Mutating a minibinder against methylmalonyl CoA epimerase

The target is methylmalonyl CoA epimerase from a bilaterian animal, possibly just one domain of it: MSLCKIPCLFHKKIHSHLALRRAHSTSAPLHQGIPGSLWKLGKLNHIAIAVPDMDKATALYRDVLGATVSEKVPLPEHGVYTVFVELGNTKLELLHPLGDKSPISGFLQKNKAGGMHHICIEVSTRK

The starting design is a 68-residue minibinder: PRIFYMFFFFKDDGRNFVRQEVIVQSDQDPDDVRVVGTFEMQLDGATRDDVIELLQQGREVVDEVEAQ

Backbone model:
């Protein structure tokens, strides 16, 4: 239940003129290794993949690759059908258009075979 | 709260972009999900340092949220 709510931000276009990019100095050699602060990344929560044929994509993951897949859930508020594919250490979110105003329709027009729509990484808490 | 990075990949006028959103989910109400930072860059021709800068911008927002 709770994991399905992250895509809810999907429904509203970001008001881009507020904070498209901060103007800061780029490339300064801060240290000779990988910056320690960048390692605050946590676990991969999910990868969302737009698919042109939900049944075909589901069958690939379930029947060929042996993954556990959820029921297809309509989310009309977000203009998508969704299926979660469990991979053990993370999950895939398969997205297919629902309705004439789906944001996934535009993605699929530009990427006819589908593709990665977004990734979601949970930030590690400080310890 | 739970904090997430979302990275959206998209094309605009034949060019490839990524938009990073920093998202906070309330512990008390899991449906309370807010975007607290948004950063975008073009990927075509991007250098390693350009990507590091994007990630550092997102990290600054996370640090601000955790300081509250």
């Amino acid at each position: 239940m709770s994991l399905c709510k992250i895509p809810c931000l999907f429904h509203k276009k970001i008001h881009s003129h507020l904070a498209l990019r901060r103007a800061h100095s780029t490339s300064a050699p801060l240290h000779q290794g990988i910056p320690g602060s960048l390692w605050k990344l946590g676990k991969l929560n999910h990868i969302a993949i737009a698919v042109p044929d939900m049944d075909k994509a589901t069958a690939l993951y379930r029947d060929v690759l042996g993954a556990t897949v959820s029921e297809k859930v309509p989310l009309p508020e977000h203009g998508v059908y969704t299926v979660f594919v469990e991979l053990g250490n993370t999950k895939l979110e398969l997205l297919h258009p629902l309705g004439d105003k789906s944001p996934i329709s535009g993605f699929l027009q530009k990427n006819k075979a589908g593709g990665m729509h977004h990734i979601c990484i949970e930030v590690s808490t400080r310890k | 709260p739970r904090i997430f990075y979302m990275f959206f990949f998209f094309k605009d006028d034949g060019r490839n972009f990524v938009r990073q959103e920093v998202i906070v989910q309330s512990d008390q109400d899991p449906d309370d999900v807010r975007v607290v930072g948004t950063f975008e860059m073009q990927l075509d021709g991007a250098t390693r340092d350009d990507v590091i800068e994007l990630l550092q911008q997102g990290r600054e927002v996370v640090d601000e949220v955790e300081a509250q």

The site centers on a target strand running from Met116 to Glu122. The binder's first strand pairs with it, with Ile3, Tyr5, Phe7 and Phe9 making backbone hydrogen bonds to target Val123, Ile121, Ile119 and His117, respectively. The binder's helix rests against target Ser37, Leu38 and Lys40, while its other strands touch target Leu9 and Ile14.

All structures and binding outcomes here are computed, and none has been measured. Each round mutates the incumbent, meaning the best binder so far, and is judged against it.

1. Consider F4H, which is predicted to worsen binding. In the binder's first strand, Phe4 lies against target Ile6, Cys120 and Glu122. Histidine keeps the last two but loses Ile6, and binder Ile23 and Asp31 also lose their contacts. The smaller, more polar ring probably fills this space less well, and the starting design stays.

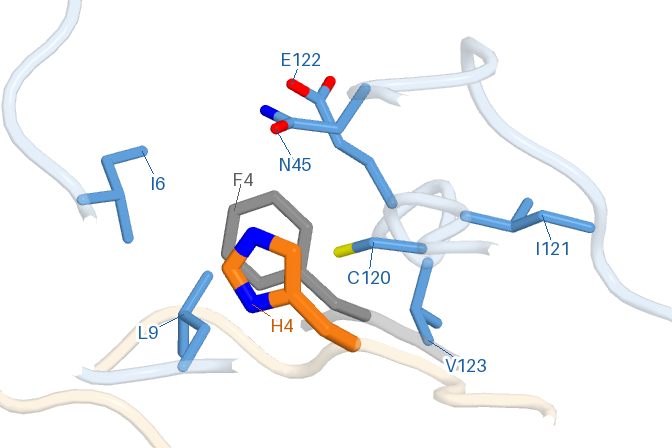
F4H near target Ile6, Cys120 and Glu122, with the old side chain gray, the new one orange and target residues blue. Throughout, dashed lines are the polar contacts of just the one model drawn; a bond that most other predictions lack is treated as absent in the text.

2. If K11A goes ahead, the incumbent is expected to remain the better binder by far. Binder Lys11, in the first strand, makes a backbone hydrogen bond to target Lys110. The alanine variant cannot be placed reliably on the target, so the cause is uncertain, particularly as alanine retains the same backbone groups.

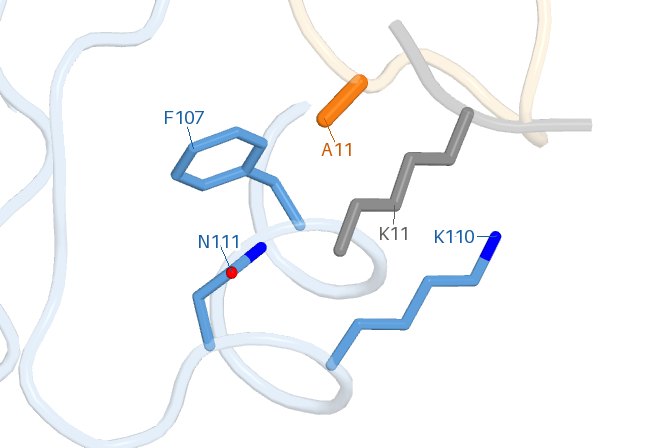
K11A with target Phe107, Lys110 and Asn111.

3. In this model, F7H+F39H+Q57L appears to leave the binder much worse at binding, with no dependable complex. Binder Phe7 sits against target Ile119 and Ile121, whereas Phe39 in the third strand and Gln57 in the helix only graze the target. A polar histidine may suit those isoleucines poorly, but its effect is not isolated.

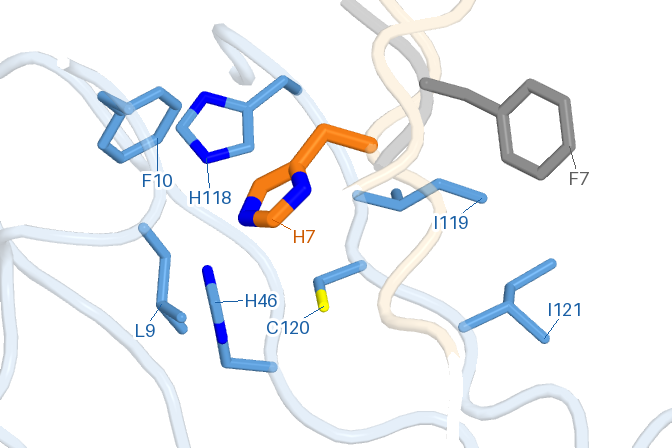
F7H with target Ile119, Cys120 and Ile121.

4. All told, the Y5R variant is predicted to bind far more weakly. Binder Tyr5 covers target Leu41 and Val123 while its backbone pairs with target Ile121. With arginine, no convincing arrangement emerges, plausibly because a flexible, charged side chain replaces a ring on a hydrophobic patch.

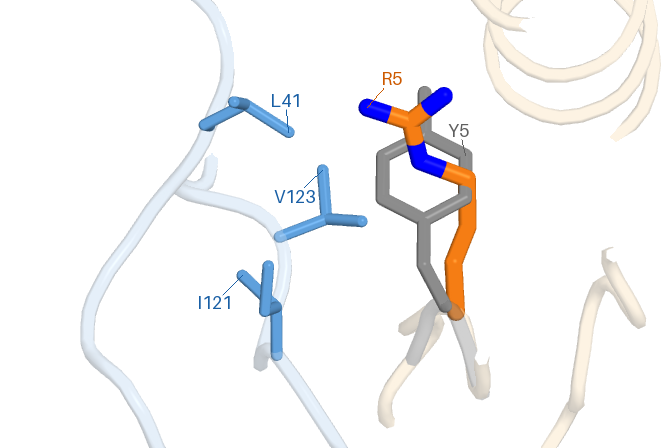
Y5R laid onto the earlier pose, with target Leu41, Ile121 and Val123.

5. D44E improves predicted binding, and the variant becomes the incumbent. Neither acid at this binder loop position touches the target consistently, so local contacts do not explain the gain. The binder shifts: its Phe9 gains target His118, its Thr38 leaves target Ile14, and its Arg59 loses a hydrogen bond to target Ser37 but escapes the like charge of target Lys40.

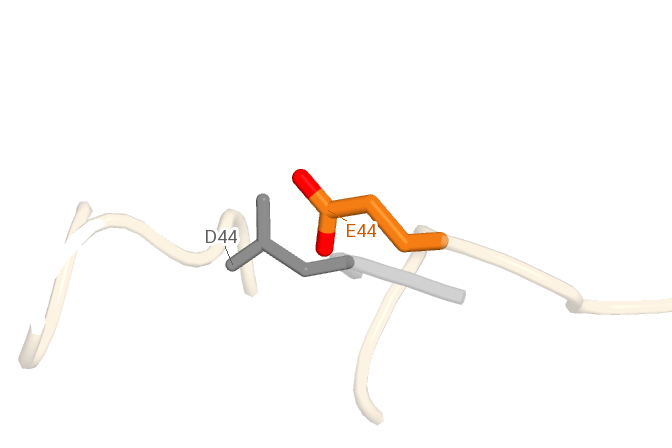
D44E, with no target residue near enough to draw.

6. Introduced into the incumbent, I3V+P30W+R59W produces a large loss in computed binding. Binder Val3 preserves the contacts with target Val123, and Trp30, in a binder loop, only brushes target Lys5. In the helix, Trp59 removes a positive charge near target Arg126, hydrogen-bonds to target Ser37 and lies against target Lys40 and Val123. These contacts look helpful and leave the loss unexplained.

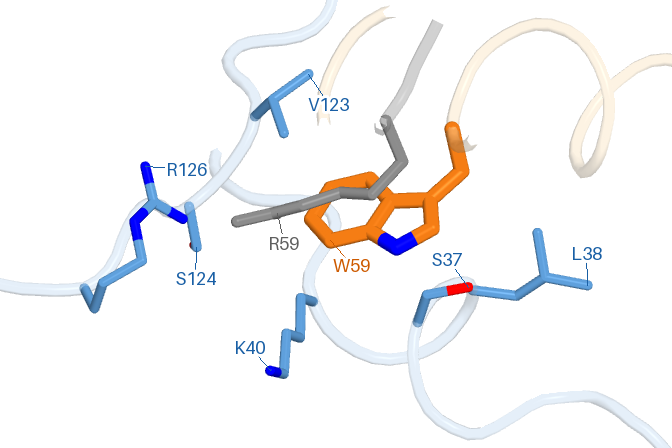
R59W with target Ser37, Lys40, Val123 and Arg126.

7. Consider E40V, which tends to worsen binding in the model. Valine generally suits strands, but neither it nor glutamate holds a lasting target contact from this spot in the binder's third strand. The pose moves, the contacts offer no explanation, and the incumbent stands.

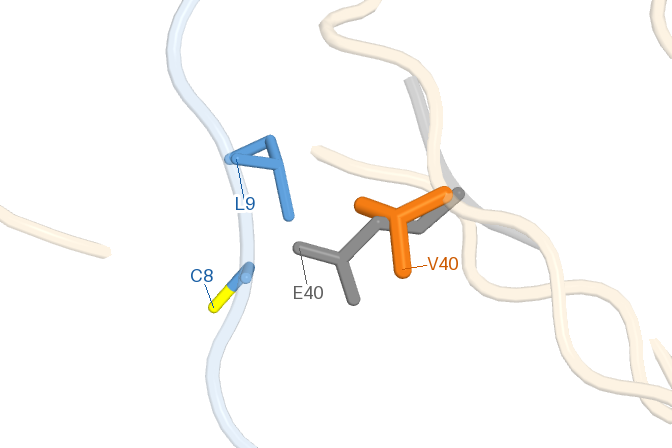
E40V with target Cys8 and Leu9, the old binder laid onto the new pose.

8. If F8Y+E40V+Q57Y goes ahead, the incumbent is predicted to be outperformed, so all three mutations are carried forward with D44E. Binder Tyr8 keeps the packing against target His117 and His118, Val40 grazes target Ile14, and Tyr57 gives up a faint contact with target Arg21. As the binder resettles, its Phe7 meets target Leu41, its Ile52 meets target Ile34, and its Arg59 regains the hydrogen bond to the backbone of target Ser37. Since E40V alone fares worse, the gain presumably needs one or both tyrosines, perhaps together with the valine.

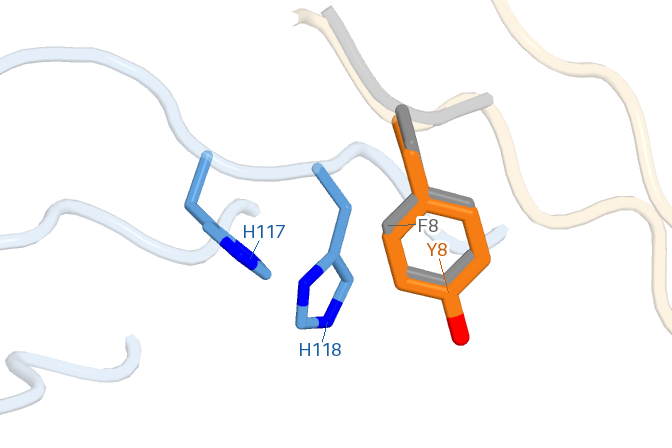
F8Y with target His117 and His118, the old binder laid onto the new pose.

9. In this model, R15E+V40D+E44D appears to leave the binder worse at binding. Binder Asp40 reaches target Ser16, while positions 15, in the second strand, and 44 still lack stable contacts. Binder Asp31 gains a salt bridge to target Lys5, but binder Arg59 approaches the like-charged target Lys40. Undoing D44E may contribute, though this round cannot separate the mutations.

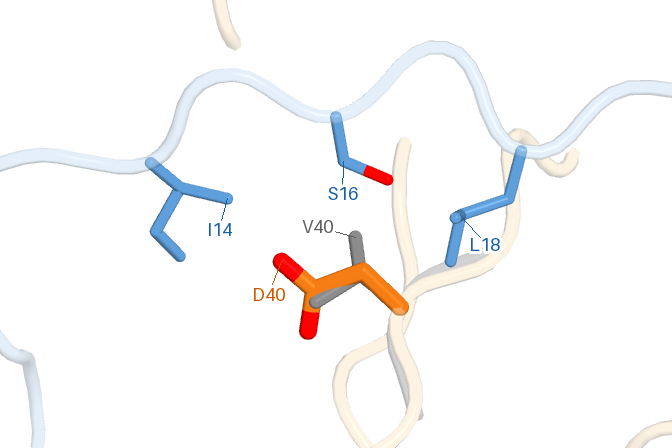
V40D with target Ile14, Ser16 and Leu18, overlaid on the new pose.

10. All told, the E53Y variant is expected to bind about as well as the incumbent, and is not adopted. Unlike glutamate, tyrosine at this helix position leans on target Arg21, a common partner for aromatic rings. Binder Tyr5 also gains packing with target Ile121, but the Phe7 contact with target Leu41 and the Arg59 bond to target Ser37 disappear. The changes may cancel.

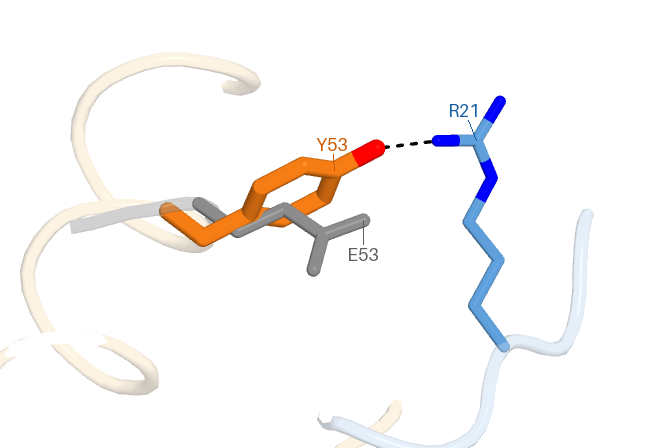
E53Y with target Arg21, overlaid on the new pose.

11. F4N greatly weakens predicted binding. Binder Phe4 now spans target Cys120, Ile121 and Glu122, of which asparagine reaches only Cys120. The salt bridge from binder Arg2 to target Glu122 and the bond from binder Lys11 to target Lys110 also go. Together with F4H, this suggests that a large hydrophobic ring here helps seat the whole strand.

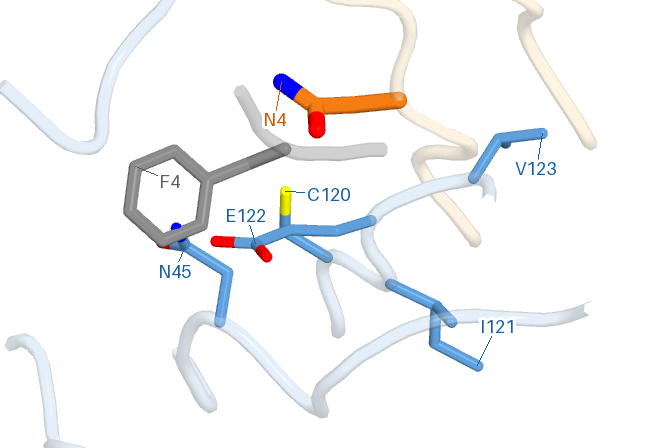
F4N with target Cys120, Ile121 and Glu122.

12. Introduced into the incumbent, F39H produces a loss in modelled binding. Binder Phe39 has no persistent target contact, whereas histidine meets target His17 in a shifted pose. The added contact does not explain the loss; phenylalanine may instead support the binder's own fold.

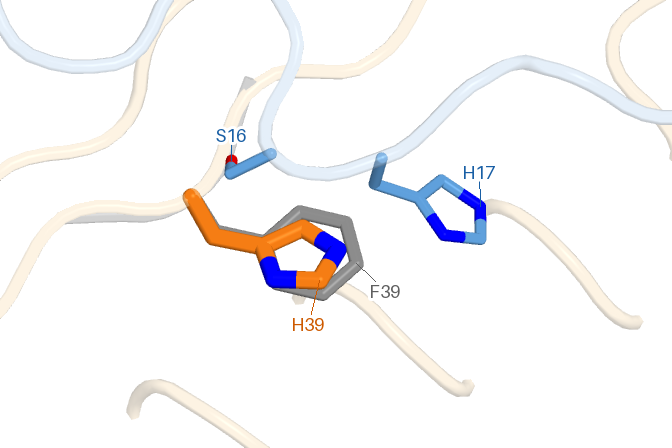
F39H with target Ser16 and His17, overlaid on the new pose.

13. Consider G37I+D50S+L55V, which is predicted to worsen binding sharply. Binder positions 37, in the third strand, and 50, in the helix, have no steady partner before or after. Binder Leu55 touches target Leu38 and Trp39, but the shorter valine reaches only Leu38. Although binder Ile3 and Tyr5 pick up target Trp39, binder Val62 leaves target Val123. Looser helix packing is one possible cause.

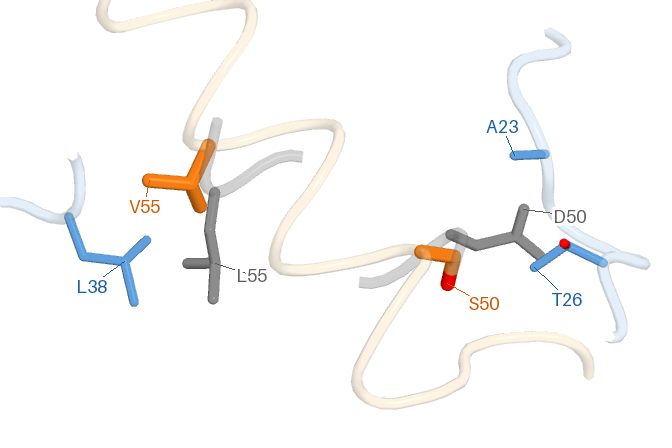
L55V and D50S with target Ala23, Thr26 and Leu38, overlaid on the new pose.

14. If R34K goes ahead, the incumbent is expected to be roughly matched, so it stays. The pose shifts, but this third-strand swap preserves the positive charge and neither side chain engages the target steadily, which probably accounts for the tolerance.

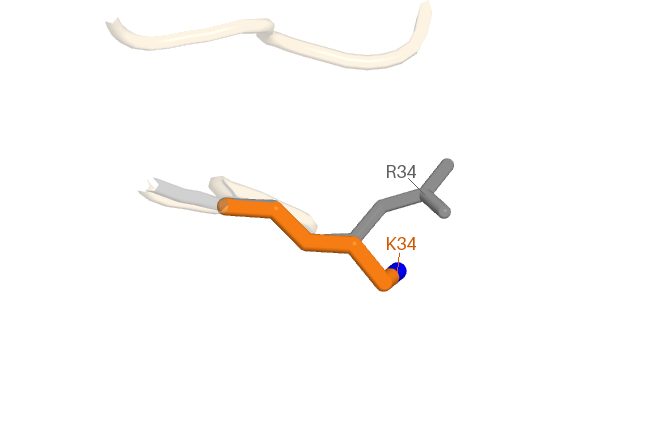
R34K overlaid on the new pose, with no target residue near enough to draw.

15. In this model, D32N+L43F+A46N appears to leave the binder far worse at binding. All three sit in binder loops and lack stable target contacts in either form. Yet the pose changes, and despite new packing elsewhere, binder Phe9 loses target Met116 and its backbone bond to target His117. The loops may influence strand pairing indirectly.

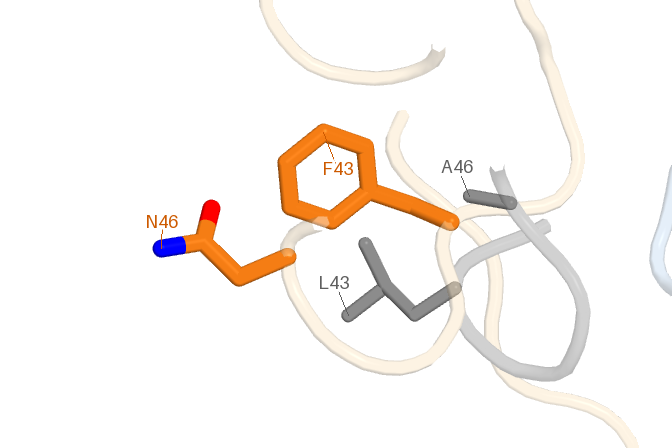
A46N and L43F overlaid on the new pose, with no target residue near enough to draw.

16. All told, the F4Q+F9M+V51K variant is predicted to bind much more weakly, and finds no reliable pose. It removes the Phe4 ring and the Phe9 ring, which covers target Met116, His118 and Ile119, and adds a charge at a helix position lacking steady target contact. Lost aromatic packing is a likely contributor, though no single mutation can be blamed.

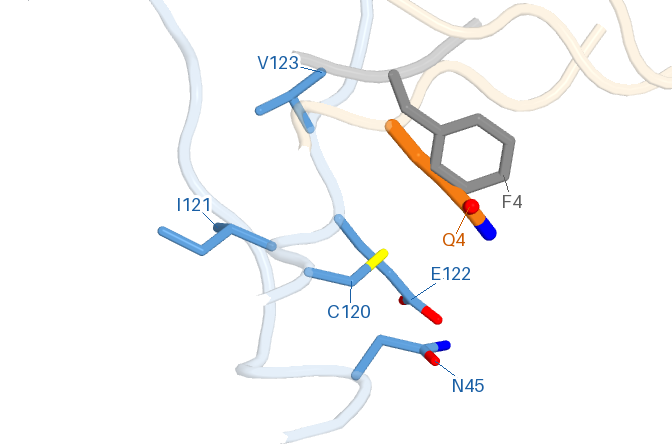
F4Q with target Cys120, Ile121 and Glu122.

17. F39L+E44S+E53R severely weakens computed binding. Binder Leu39 skims target His17, Ser44 has no steady partner, and Arg53 brings a positive charge close to target Arg21. Binder Phe9 loses target His118, and binder Lys11 loses its bond to target Lys110. Repulsion may compound the removal of Phe39 and Glu44, and the incumbent is retained.

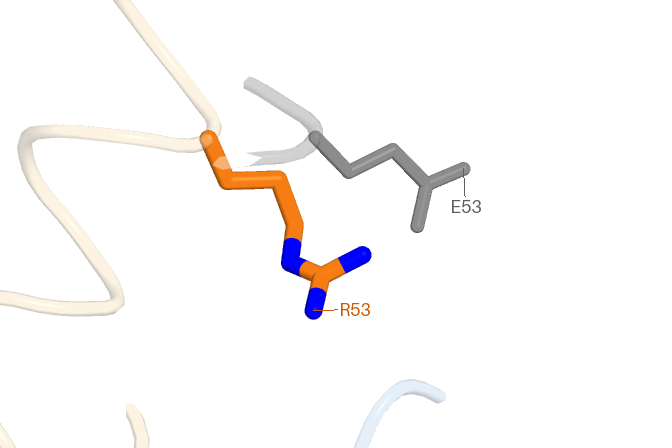
E53R overlaid on the new pose, with no target residue near enough to draw.

The best design comes from round 8 and carries F8Y+E40V+D44E+Q57Y. It has a confidently modelled interface and is predicted to bind far better than the start.

Its sequence is: PRIFYMFYFFKDDGRNFVRQEVIVQSDQDPDDVRVVGTFVMQLEGATRDDVIELLQYGREVVDEVEAQ

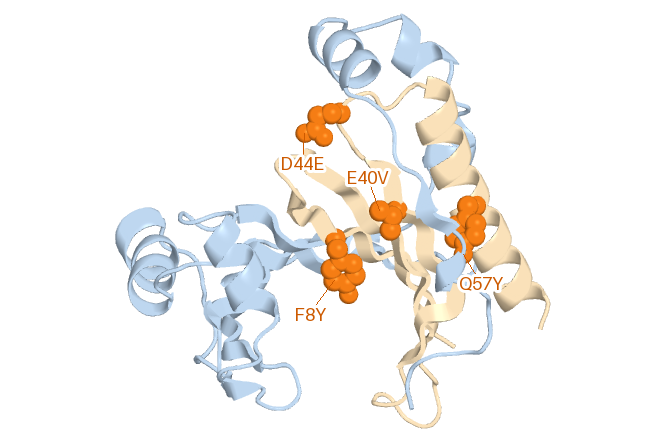
The final complex, with the target pale blue, the binder pale orange and side chains that differ from the start as orange spheres.

Against this target, the predictions favor an aromatic-rich binder strand whose backbone pairs with target His117 through Val123. They prefer phenylalanine over histidine or asparagine at binder position 4, and tyrosine over arginine at 5. Binder Phe7 and Phe9 also meet hydrophobic partners, though their replacements are tested only in combinations, and position 8 accommodates phenylalanine or tyrosine. At the strand's ends, Arg2 pairs with target Glu122, and lysine is strongly preferred to alanine at 11. The binder's helix adds hydrophobic support through Ile52, Leu55 and Val62, against target Ile34, Leu38, Trp39 and Val123.

The predictions also favor keeping binder Phe39 and Glu44, even though neither holds a steady target contact, and support Val40 only alongside the round 8 tyrosines. They argue against smaller polar or charged replacements for the strand's rings and, more tentatively, against shortening binder Leu55 or placing a positive charge beside target Arg21.